The target is an antitoxin SocA-like Panacea domain-containing protein from Fusobacterium, or possibly one domain of it. The binding site combines a hydrophobic patch on its helices, edged with charged side chains, and a neighboring loop. The binder is a nanobody.

Target sequence: MERILDIAKYLTKKYKDEKKEEIDELKLHKILYFSQKEYIMLINDFLFEEDFEGWYLGSINKLVRKEYKSIKMGKEDISLKDIEKKIIDRVFDRYKDMDSYKLSDLSHKEYSWIKSRIGLKRGEKGNQKLLKEDIKIDAERYKKQLIADKKEELLEI

Starting nanobody: EVQLLESGGGEVQPGGSLRLSCAASGFTISNRAVSWYRQAPGKQREWVSVIAFLDITFYAESVKGRFTISRDNAKNTLYLQMSSLRAEDTAVYYCAKSKGRITKNTFLYWGQGTLVTVKP

Structure prediction before any mutation:
Amino acid sequence: MERILDIAKYLTKKYKDEKKEEIDELKLHKILYFSQKEYIMLINDFLFEEDFEGWYLGSINKLVRKEYKSIKMGKEDISLKDIEKKIIDRVFDRYKDMDSYKLSDLSHKEYSWIKSRIGLKRGEKGNQKLLKEDIKIDAERYKKQLIADKKEELLEI
Amino acid sequence: EVQLLESGGGEVQPGGSLRLSCAASGFTISNRAVSWYRQAPGKQREWVSVIAFLDITFYAESVKGRFTISRDNAKNTLYLQMSSLRAEDTAVYYCAKSKGRITKNTFLYWGQGTLVTVKP
């Protein structure tokens, strides 16, 4: 069972239902990446086993890319575990209205993506994996940022 | 060694309230994701609630607005305040913690459970 495909189908349907338009592929891949990072940050476990590759416009999953047209045309309801759905929905709500190229720019700041680009020329497509251990580092960096933001918020009160 | 010990279950009338506790040992509960699950007889275990990093909380839709998850870091104890209880809330309640494995998230540390019975 391709877990990332189930999540991609869920996100695609949710986007269509809420926005009344098709989610573009760039946004879909970025929300998938940020969902994985968020789940690691909050739960200390992986949402899915499938890997991303570090392409020019950010993290891409090859299976989702291959099946993107089929995912968009699917009408089936996807059953996710409640905890997974709640966390995925949190990420979706954060990014659903953001410009897809701005999401790409955000993904370029991720250590896991940057490391996957080592040895590539500017603009090269790339095919190296984002290592799961590197995504854990991204999640830990995000934790530290949230702690710093909360600490700053309390001082302003 | 990670251990989780649930308590506070019992019988209540519909509309009643209970507070469940989970004493944790072998790890520090603060800023960790710790969860409640429940299992009704003959049913699969289902997720109820989680309190995560920075006390960010999530609830299953079936309990949202009726249950409140919290923790006392000084006592290393997780709580579930249950109110407006219904017959369908009858289950054995478990607290849980992820083992942090890279593979699948099917590996959780579990307690022995505490029974909540809501009379018809």
């Amino acid at each position: 069972m391709e877990r990332i495909l189930d999540i991609a189908k869920y996100l695609t349907k949710k986007y269509k239902d809420e926005k009344k338009e098709e989610i573009d592929e760039l946004k879909l891949h970025k929300i998938l990446y940020f969902s994985q990072k968020e789940y690691i940050m909050l739960i200390n476990d992986f949402l899915f086993e499938e890997d991303f590759e570090g392409w020019y416009l950010g993290s891409i999953n090859k299976l989702v890319r291959k099946e993107y047209k089929s995912i968009k045309m699917g009408k089936e309801d996807i059953s996710l575990k409640d905890i997974e759905k709640k966390i995925i929905d949190r990420v979706f709500d954060r990014y659903k209205d953001m410009d897809s190229y701005k999401l790409s720019d955000l993904s370029h700041k991720e250590y896991s993506w940057i490391k996957s680009r080592i040895g590539l020329k500017r603009g090269e497509k790339g095919n190296q994996k984002l290592l799961k251990e590197d995504i854990k580092i991204d999640a830990e960096r995000y934790k530290k940022q949230l702690i710093a933001d909360k600490k700053e918020e309390l001082l302003e009160i | 060694e990670v251990q989780l010990l649930e308590s506070g279950g019992g019988e209540v009338q519909p509309g009643g309230s209970l507070r469940l506790s989970c004493a944790a040992s072998g790890f520090t509960i603060s800023n960790r994701a710790v969860s409640w699950y429940r299992q009704a007889p003959g049913k699969q275990r289902e997720w109820v609630s989680v309190i995560a990093f920075l006390d960010i909380t999530f609830y299953a839709e079936s309990v949202k607005g009726r249950f409140t998850i919290s923790r006392d870091n000084a006592k290393n104890t997780l709580y579930l305040q249950m109110s407006s209880l219904r017959a369908e809330d009858t289950a054995v309640y478990y607290c849980a913690k992820s083992k942090g494995r890279i593979t699948k998230n099917t590996f959780l540390y579990w307690g022995q459970g505490t029974l909540v019975t809501v009379k018809p």

All structures and binding effects here are computed, and only experiments could confirm them. Numbering runs sequentially along each chain and follows no antibody scheme.

At the start, the nanobody's CDR2 loop and nearby framework cover the helices, while CDR3 reaches the target's loop. Each mutant is made from and compared with the reference, the best design so far.

## Mutant 1: positions 52, 58 and 102

Changing alanine 52 to glycine, phenylalanine 58 to histidine and isoleucine 102 to leucine is predicted to lower affinity sharply. In the reference, Ala52 and Phe58 share the target's Leu42, and Phe58 also meets its Lys86, Ile87 and Arg90. The binder's Ile102 rests on target Phe46 and Lys136. The mutant cannot be placed reliably. Weaker hydrophobic packing is a plausible cause, though no single mutation can be blamed.

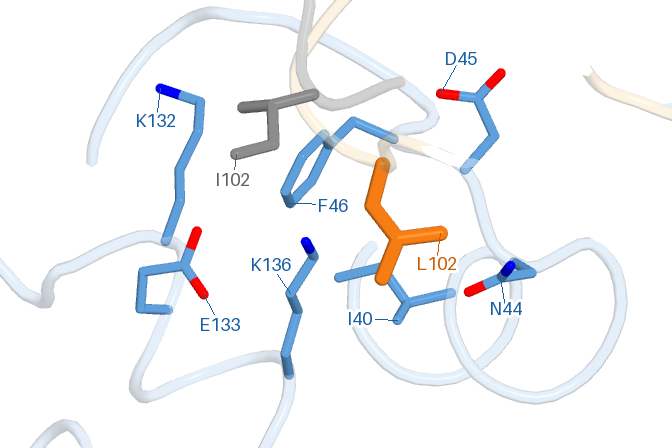
Isoleucine 102 to leucine, overlaid on the reference pose near target Phe46 and Lys136, with the old side chain gray, the new one orange and target residues blue. Each close-up shows one of several predicted models, with close polar atoms joined by dashes; the discussion ignores those that don't recur across predictions.

## Mutant 2: position 105

According to the prediction, asparagine 105 to proline makes the binder far worse at holding the target. Asn105 has no lasting target contact here, and the mutant's position is uncertain, so contacts offer no explanation. Proline restricts the backbone, perhaps in a way this version of CDR3 cannot accommodate.

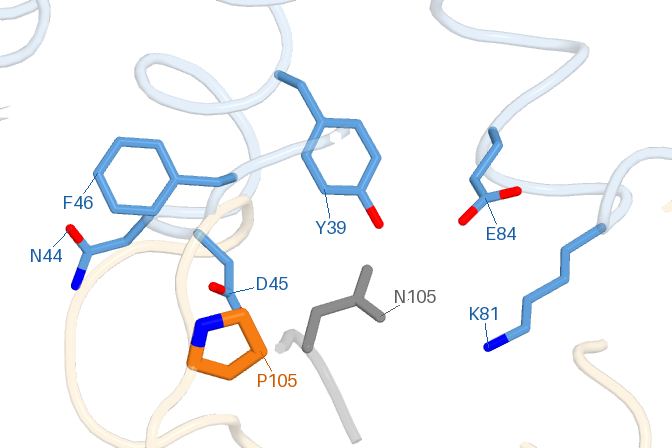
Asparagine 105 to proline, overlaid on the reference pose near target Asp45 and Phe46.

## Mutant 3: positions 104 and 105

Lysine 104 to proline is paired with asparagine 105 to proline, and computed binding is judged far worse than the reference's. Lys104 makes a backbone hydrogen bond to the target's Glu49, whereas the mutant yields no dependable complex. Consecutive prolines may distort CDR3, but the mutation at 105 is already damaging alone.

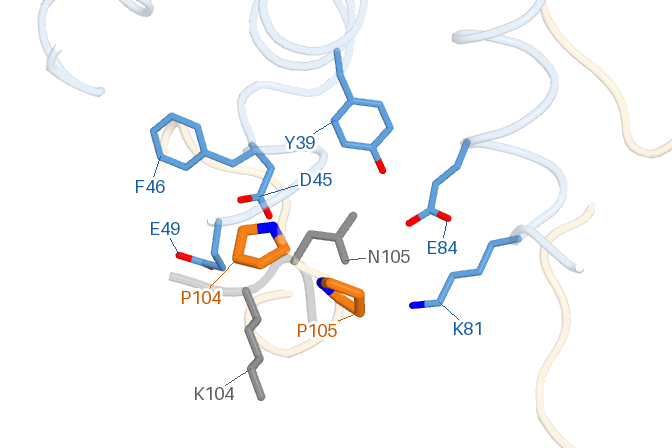
Prolines at 104 and 105, overlaid on the reference pose near target Phe46 and Glu49.

## Mutant 4: positions 101, 106 and 107

With arginine 101 to leucine, threonine 106 to glycine and phenylalanine 107 to glutamate, the binder is expected to bind far more avidly. Arg101 only grazes the target's Asp45, while Leu101 settles against its Asn44 and Lys136. Leucine may suit the lysine's hydrocarbon stem better than another positive charge does. Position 106 goes from no stable contact to brushing target Asp45, and position 107 has no stable partner either way. The three mutations share the credit and carry forward as the new reference.

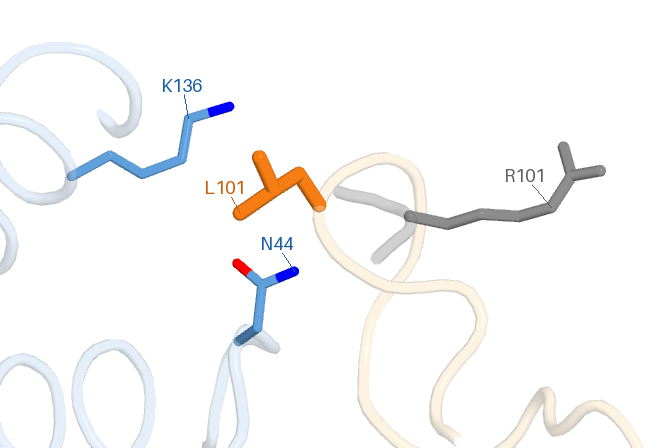
Arginine 101 to leucine beside target Asn44 and Lys136.

## Mutant 5: position 52

Alanine 52 to phenylalanine is predicted to be strongly affinity-lowering. Alanine's methyl group sits against the target's Leu42, and with a ring in its place no convincing binding arrangement emerges. The space is probably too tight for it.

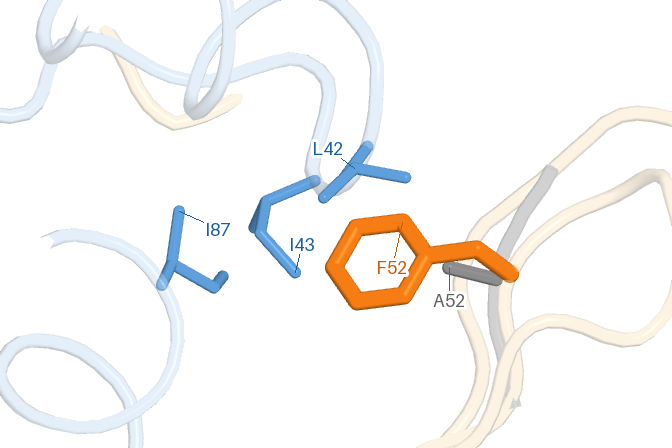
Alanine 52 to phenylalanine, overlaid on the reference pose near target Leu42, Ile43 and Ile87.

## Mutant 6: positions 54 and 98

In the prediction, leucine 54 to aspartate with serine 98 to proline leaves the binder far worse at holding the target. Leu54 lies against the target's Leu146, and Ser98 skims its Ile43, Asn44 and Asp45. The new contacts cannot be established. Putting a charge beside a leucine is a likely cost, although this pair does not separate the two effects.

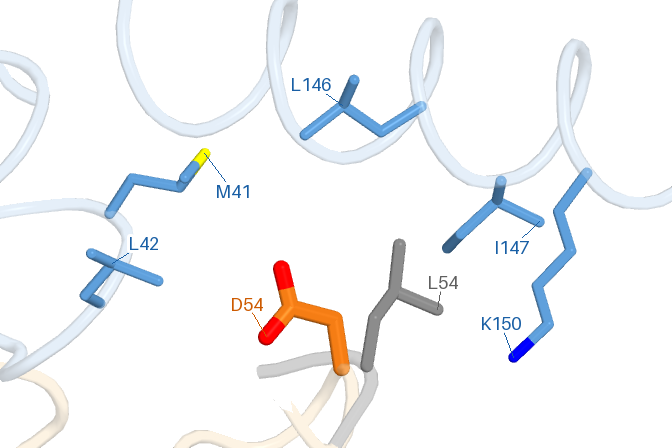
Leucine 54 to aspartate, overlaid on the reference pose near target Leu146, Ile147 and Lys150.

## Mutant 7: position 56

Set against the reference, isoleucine 56 to tyrosine has far worse computed binding. Ile56 fits against the target's Leu42 and Arg90, while the tyrosine mutant has no well-defined position on the target. The long aromatic side chain may simply be a poor match in shape.

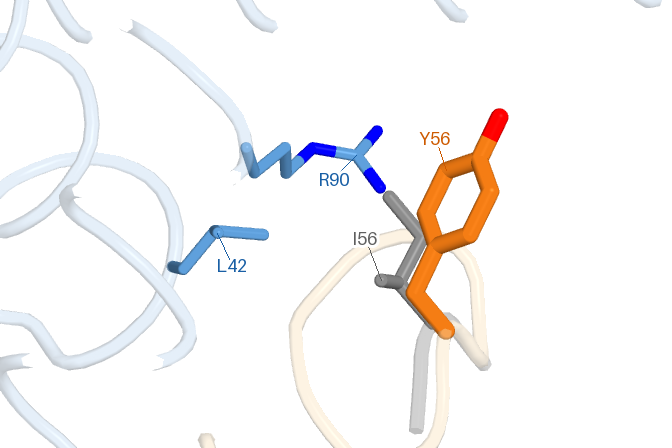
Isoleucine 56 to tyrosine, overlaid on the reference pose near target Leu42 and Arg90.

## Mutant 8: position 56 again

With isoleucine 56 to leucine, the binder is expected to bind far less avidly. Again there is no trustworthy complex to inspect. Leucine matches isoleucine in size and is similarly hydrophobic, but it branches farther from the backbone. Together with the tyrosine result, this suggests that the fit against target Leu42 and Arg90 depends on isoleucine's particular shape.

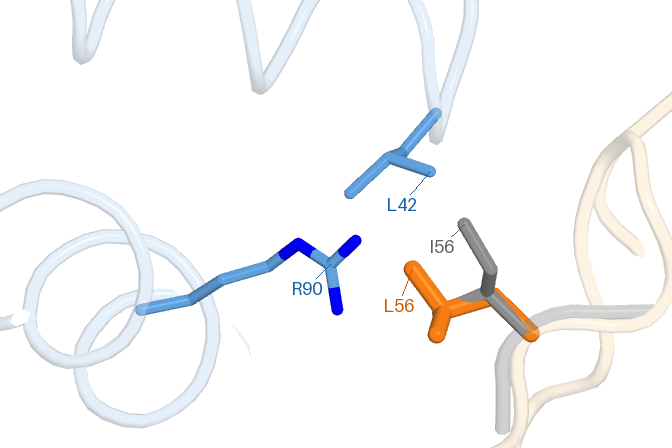
Isoleucine 56 to leucine, overlaid on the reference pose near target Leu42 and Arg90.

## Mutant 9: positions 98 and 103

Serine 98 to proline with threonine 103 to lysine is predicted to enhance affinity. Where serine makes only glancing contacts, Pro98 presses on the target's Ile43. Position 103 has no persistent contact before or after. The binder's Phe53 also gains packing with target Met41, and its Leu101 forms a hydrogen bond with target Asn44, backbone to backbone.

Proline may help seat CDR3, though the gain belongs to the pair, and both enter the reference. Its acceptance here points to aspartate 54 as the likelier problem in mutant 6.

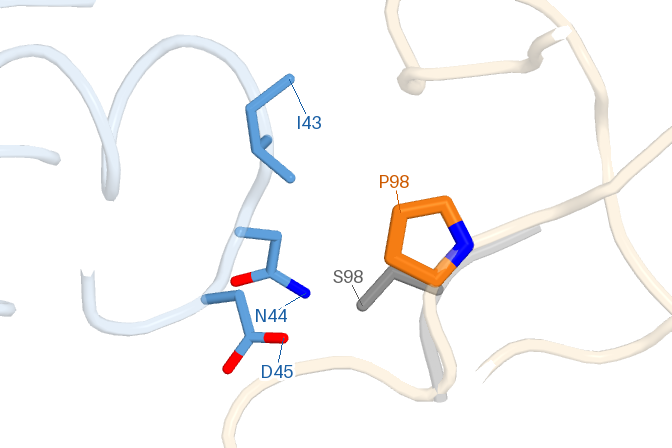
Serine 98 to proline beside target Ile43, Asn44 and Asp45.

## Mutant 10: positions 53, 54 and 100

As modelled, phenylalanine 53 to threonine, leucine 54 to isoleucine and glycine 100 to threonine make the binder far worse at holding the target. Phe53 spans the target's Met41, Lys143, Leu146 and Ile147, whereas Thr53 hydrogen bonds to the backbone of Met41 and Leu42. Position 54 leaves Leu146 for the ring's other former partners, and position 100 stays marginal.

Some contacts form elsewhere, but the binder's Phe58 loses target Arg90 and its Leu101 loses the bond to Asn44. The new contacts apparently cannot make up for those lost.

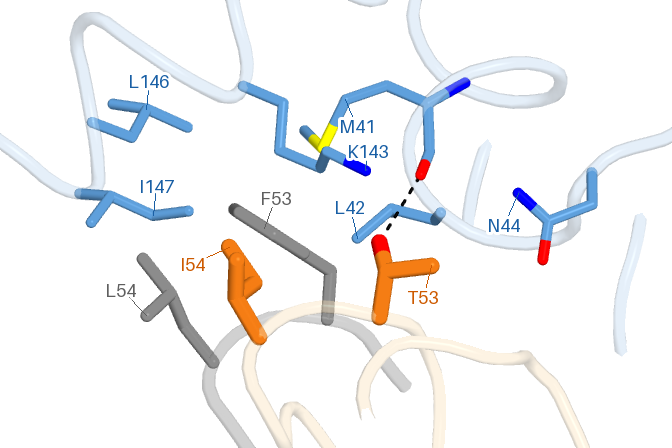
Phenylalanine 53 to threonine and leucine 54 to isoleucine near target Met41, Leu42, Lys143, Leu146 and Ile147.

## Mutant 11: position 53

Phenylalanine 53 to tryptophan is compared with the reference, and its predicted binding is worse. Tryptophan keeps all of phenylalanine's partners and adds packing and a backbone hydrogen bond with the target's Leu42. However, the binder's Leu54 loses target Leu146, and its Leu101 loses the bond to Asn44. The larger ring may gain its contacts at the expense of the wider fit.

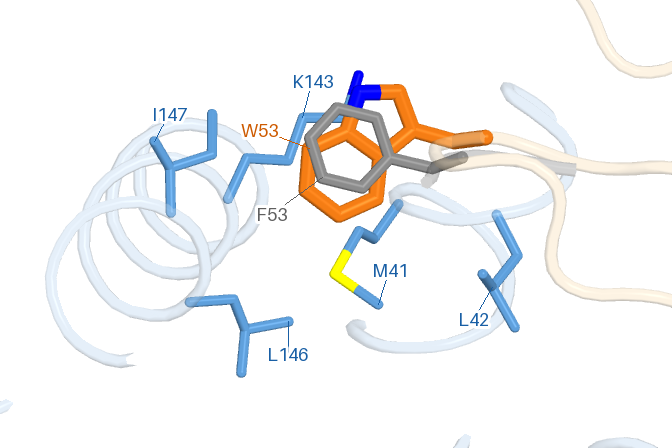
Phenylalanine 53 to tryptophan among target Met41, Leu42, Lys143, Leu146 and Ile147.

## Mutant 12: positions 33, 52 and 100

With alanine 33 to tyrosine, alanine 52 to glycine and glycine 100 to asparagine, much weaker binding is expected. The alanines touch the target's Ile43 and Leu42 respectively, and Gly100 brushes its Asn44 and Asp45. The mutant's placement is unresolved, so crowding at 33, lost packing at 52 and strain at 100 all remain possible.

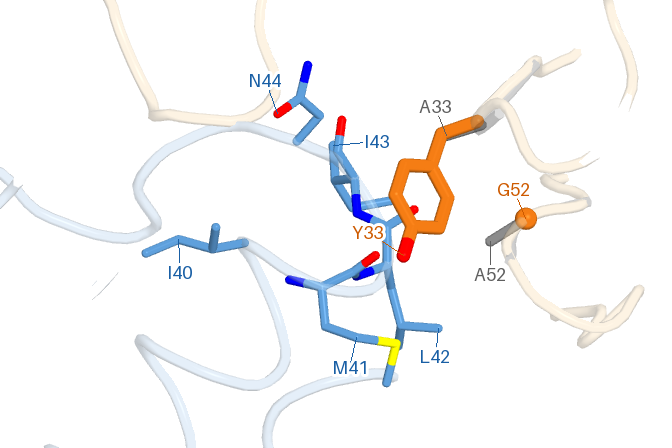
Alanine 33 to tyrosine and alanine 52 to glycine, overlaid on the reference pose near target Leu42 and Ile43.

## Mutant 13: positions 52, 56 and 100

Combining alanine 52 to tryptophan, isoleucine 56 to aspartate and glycine 100 to threonine is predicted to lower affinity greatly. Ala52 and Ile56 both lean on the target's Leu42, and the mutant gives no reliable structure. Bulk and charge beside that leucine are reasonable suspects, given how sensitive both positions are when mutated alone.

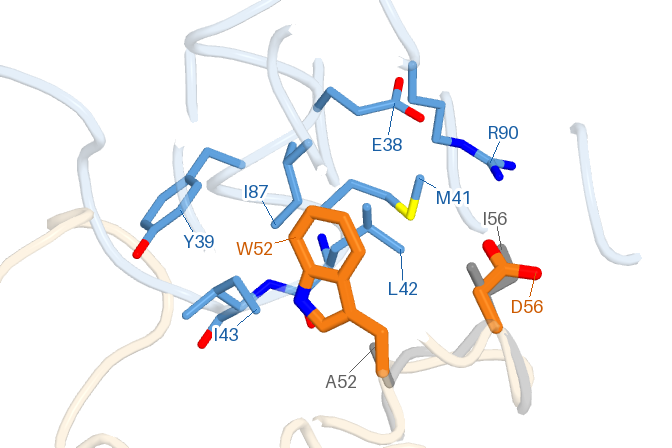
Alanine 52 to tryptophan and isoleucine 56 to aspartate, overlaid on the reference pose near target Leu42 and Arg90.

## Mutant 14: positions 101 and 106

According to the prediction, leucine 101 to glycine with glycine 106 to serine weakens the binder's hold. Leu101 now covers the target's Asn44, Asp45, Phe46 and Lys136, whereas glycine offers only a backbone hydrogen bond to Lys136. Gly106 has a backbone hydrogen bond to target Asp45, which serine reduces to a light touch. The binder's Lys104 gains packing on the target's loop, but its Asn105 lets go of target Phe46 and Glu49, suggesting that CDR3 shifts to a poorer fit.

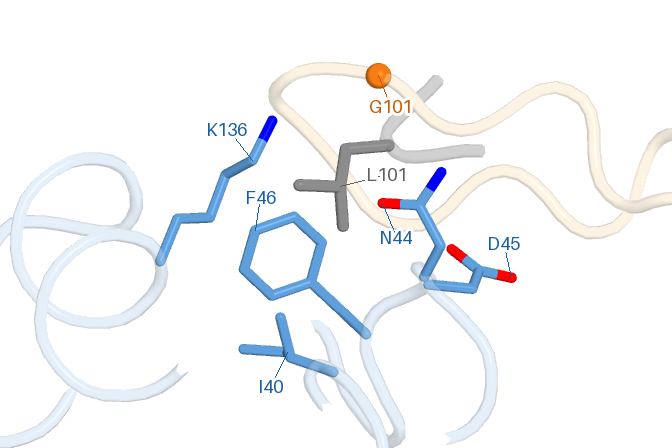
Leucine 101 to glycine near target Asn44, Asp45, Phe46 and Lys136.

## Mutant 15: position 105

Asparagine 105 to proline is weighed against the current reference, and its computed binding is better, so it is kept. Here Asn105 rests on the target's Asp45 and Phe46 and hydrogen bonds to Phe46 and Glu49. Proline instead lays its ring against Phe46, Phe48 and Glu49. The binder's Phe53 loses target Leu146 but gains a backbone hydrogen bond with Leu42, and its Lys64 no longer sits near the like-charged target Lys86.

The same mutation fares very badly in mutant 2. The intervening CDR3 mutations have probably moved position 105 to where proline can pack.

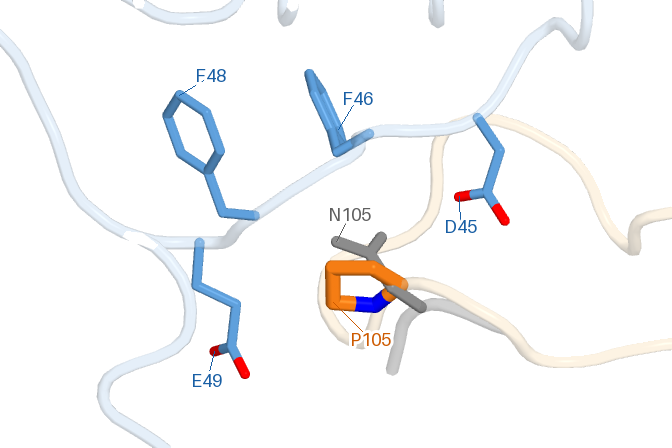
Asparagine 105 to proline beside target Asp45, Phe46, Phe48 and Glu49.

## What the predictions favor

The best design is mutant 15, with far better predicted binding than the start and a confidently modelled interface. It carries Pro98, Leu101, Lys103, Pro105, Gly106 and Glu107, all in CDR3.

Final sequence: EVQLLESGGGEVQPGGSLRLSCAASGFTISNRAVSWYRQAPGKQREWVSVIAFLDITFYAESVKGRFTISRDNAKNTLYLQMSSLRAEDTAVYYCAKPKGLIKKPGELYWGQGTLVTVKP

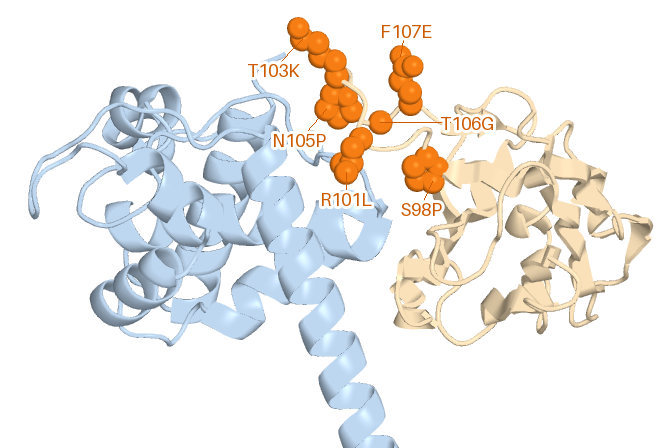
The final complex, with the target pale blue, the binder pale orange and side chains that differ from the start as orange spheres.

Against the target's helices, the predictions favor a closely fitted hydrophobic face: small Ala33 and Ala52, aromatic Phe53 and Phe58, and aliphatic Leu54 and Ile56. Only positions 52, 53 and 56 are tested alone. The binder's Trp47 and Val50 on target Ile83, and its Glu61 salt bridge to target Lys86, persist but are never varied.

Against the target's loop, they favor nonpolar packing from Pro98 and Leu101, a backbone hydrogen bond from Gly106, and Pro105 once the other CDR3 mutations are present. They disfavor extra bulk at 52 or 53, a different shape at 56, and probably negative charge within the hydrophobic face.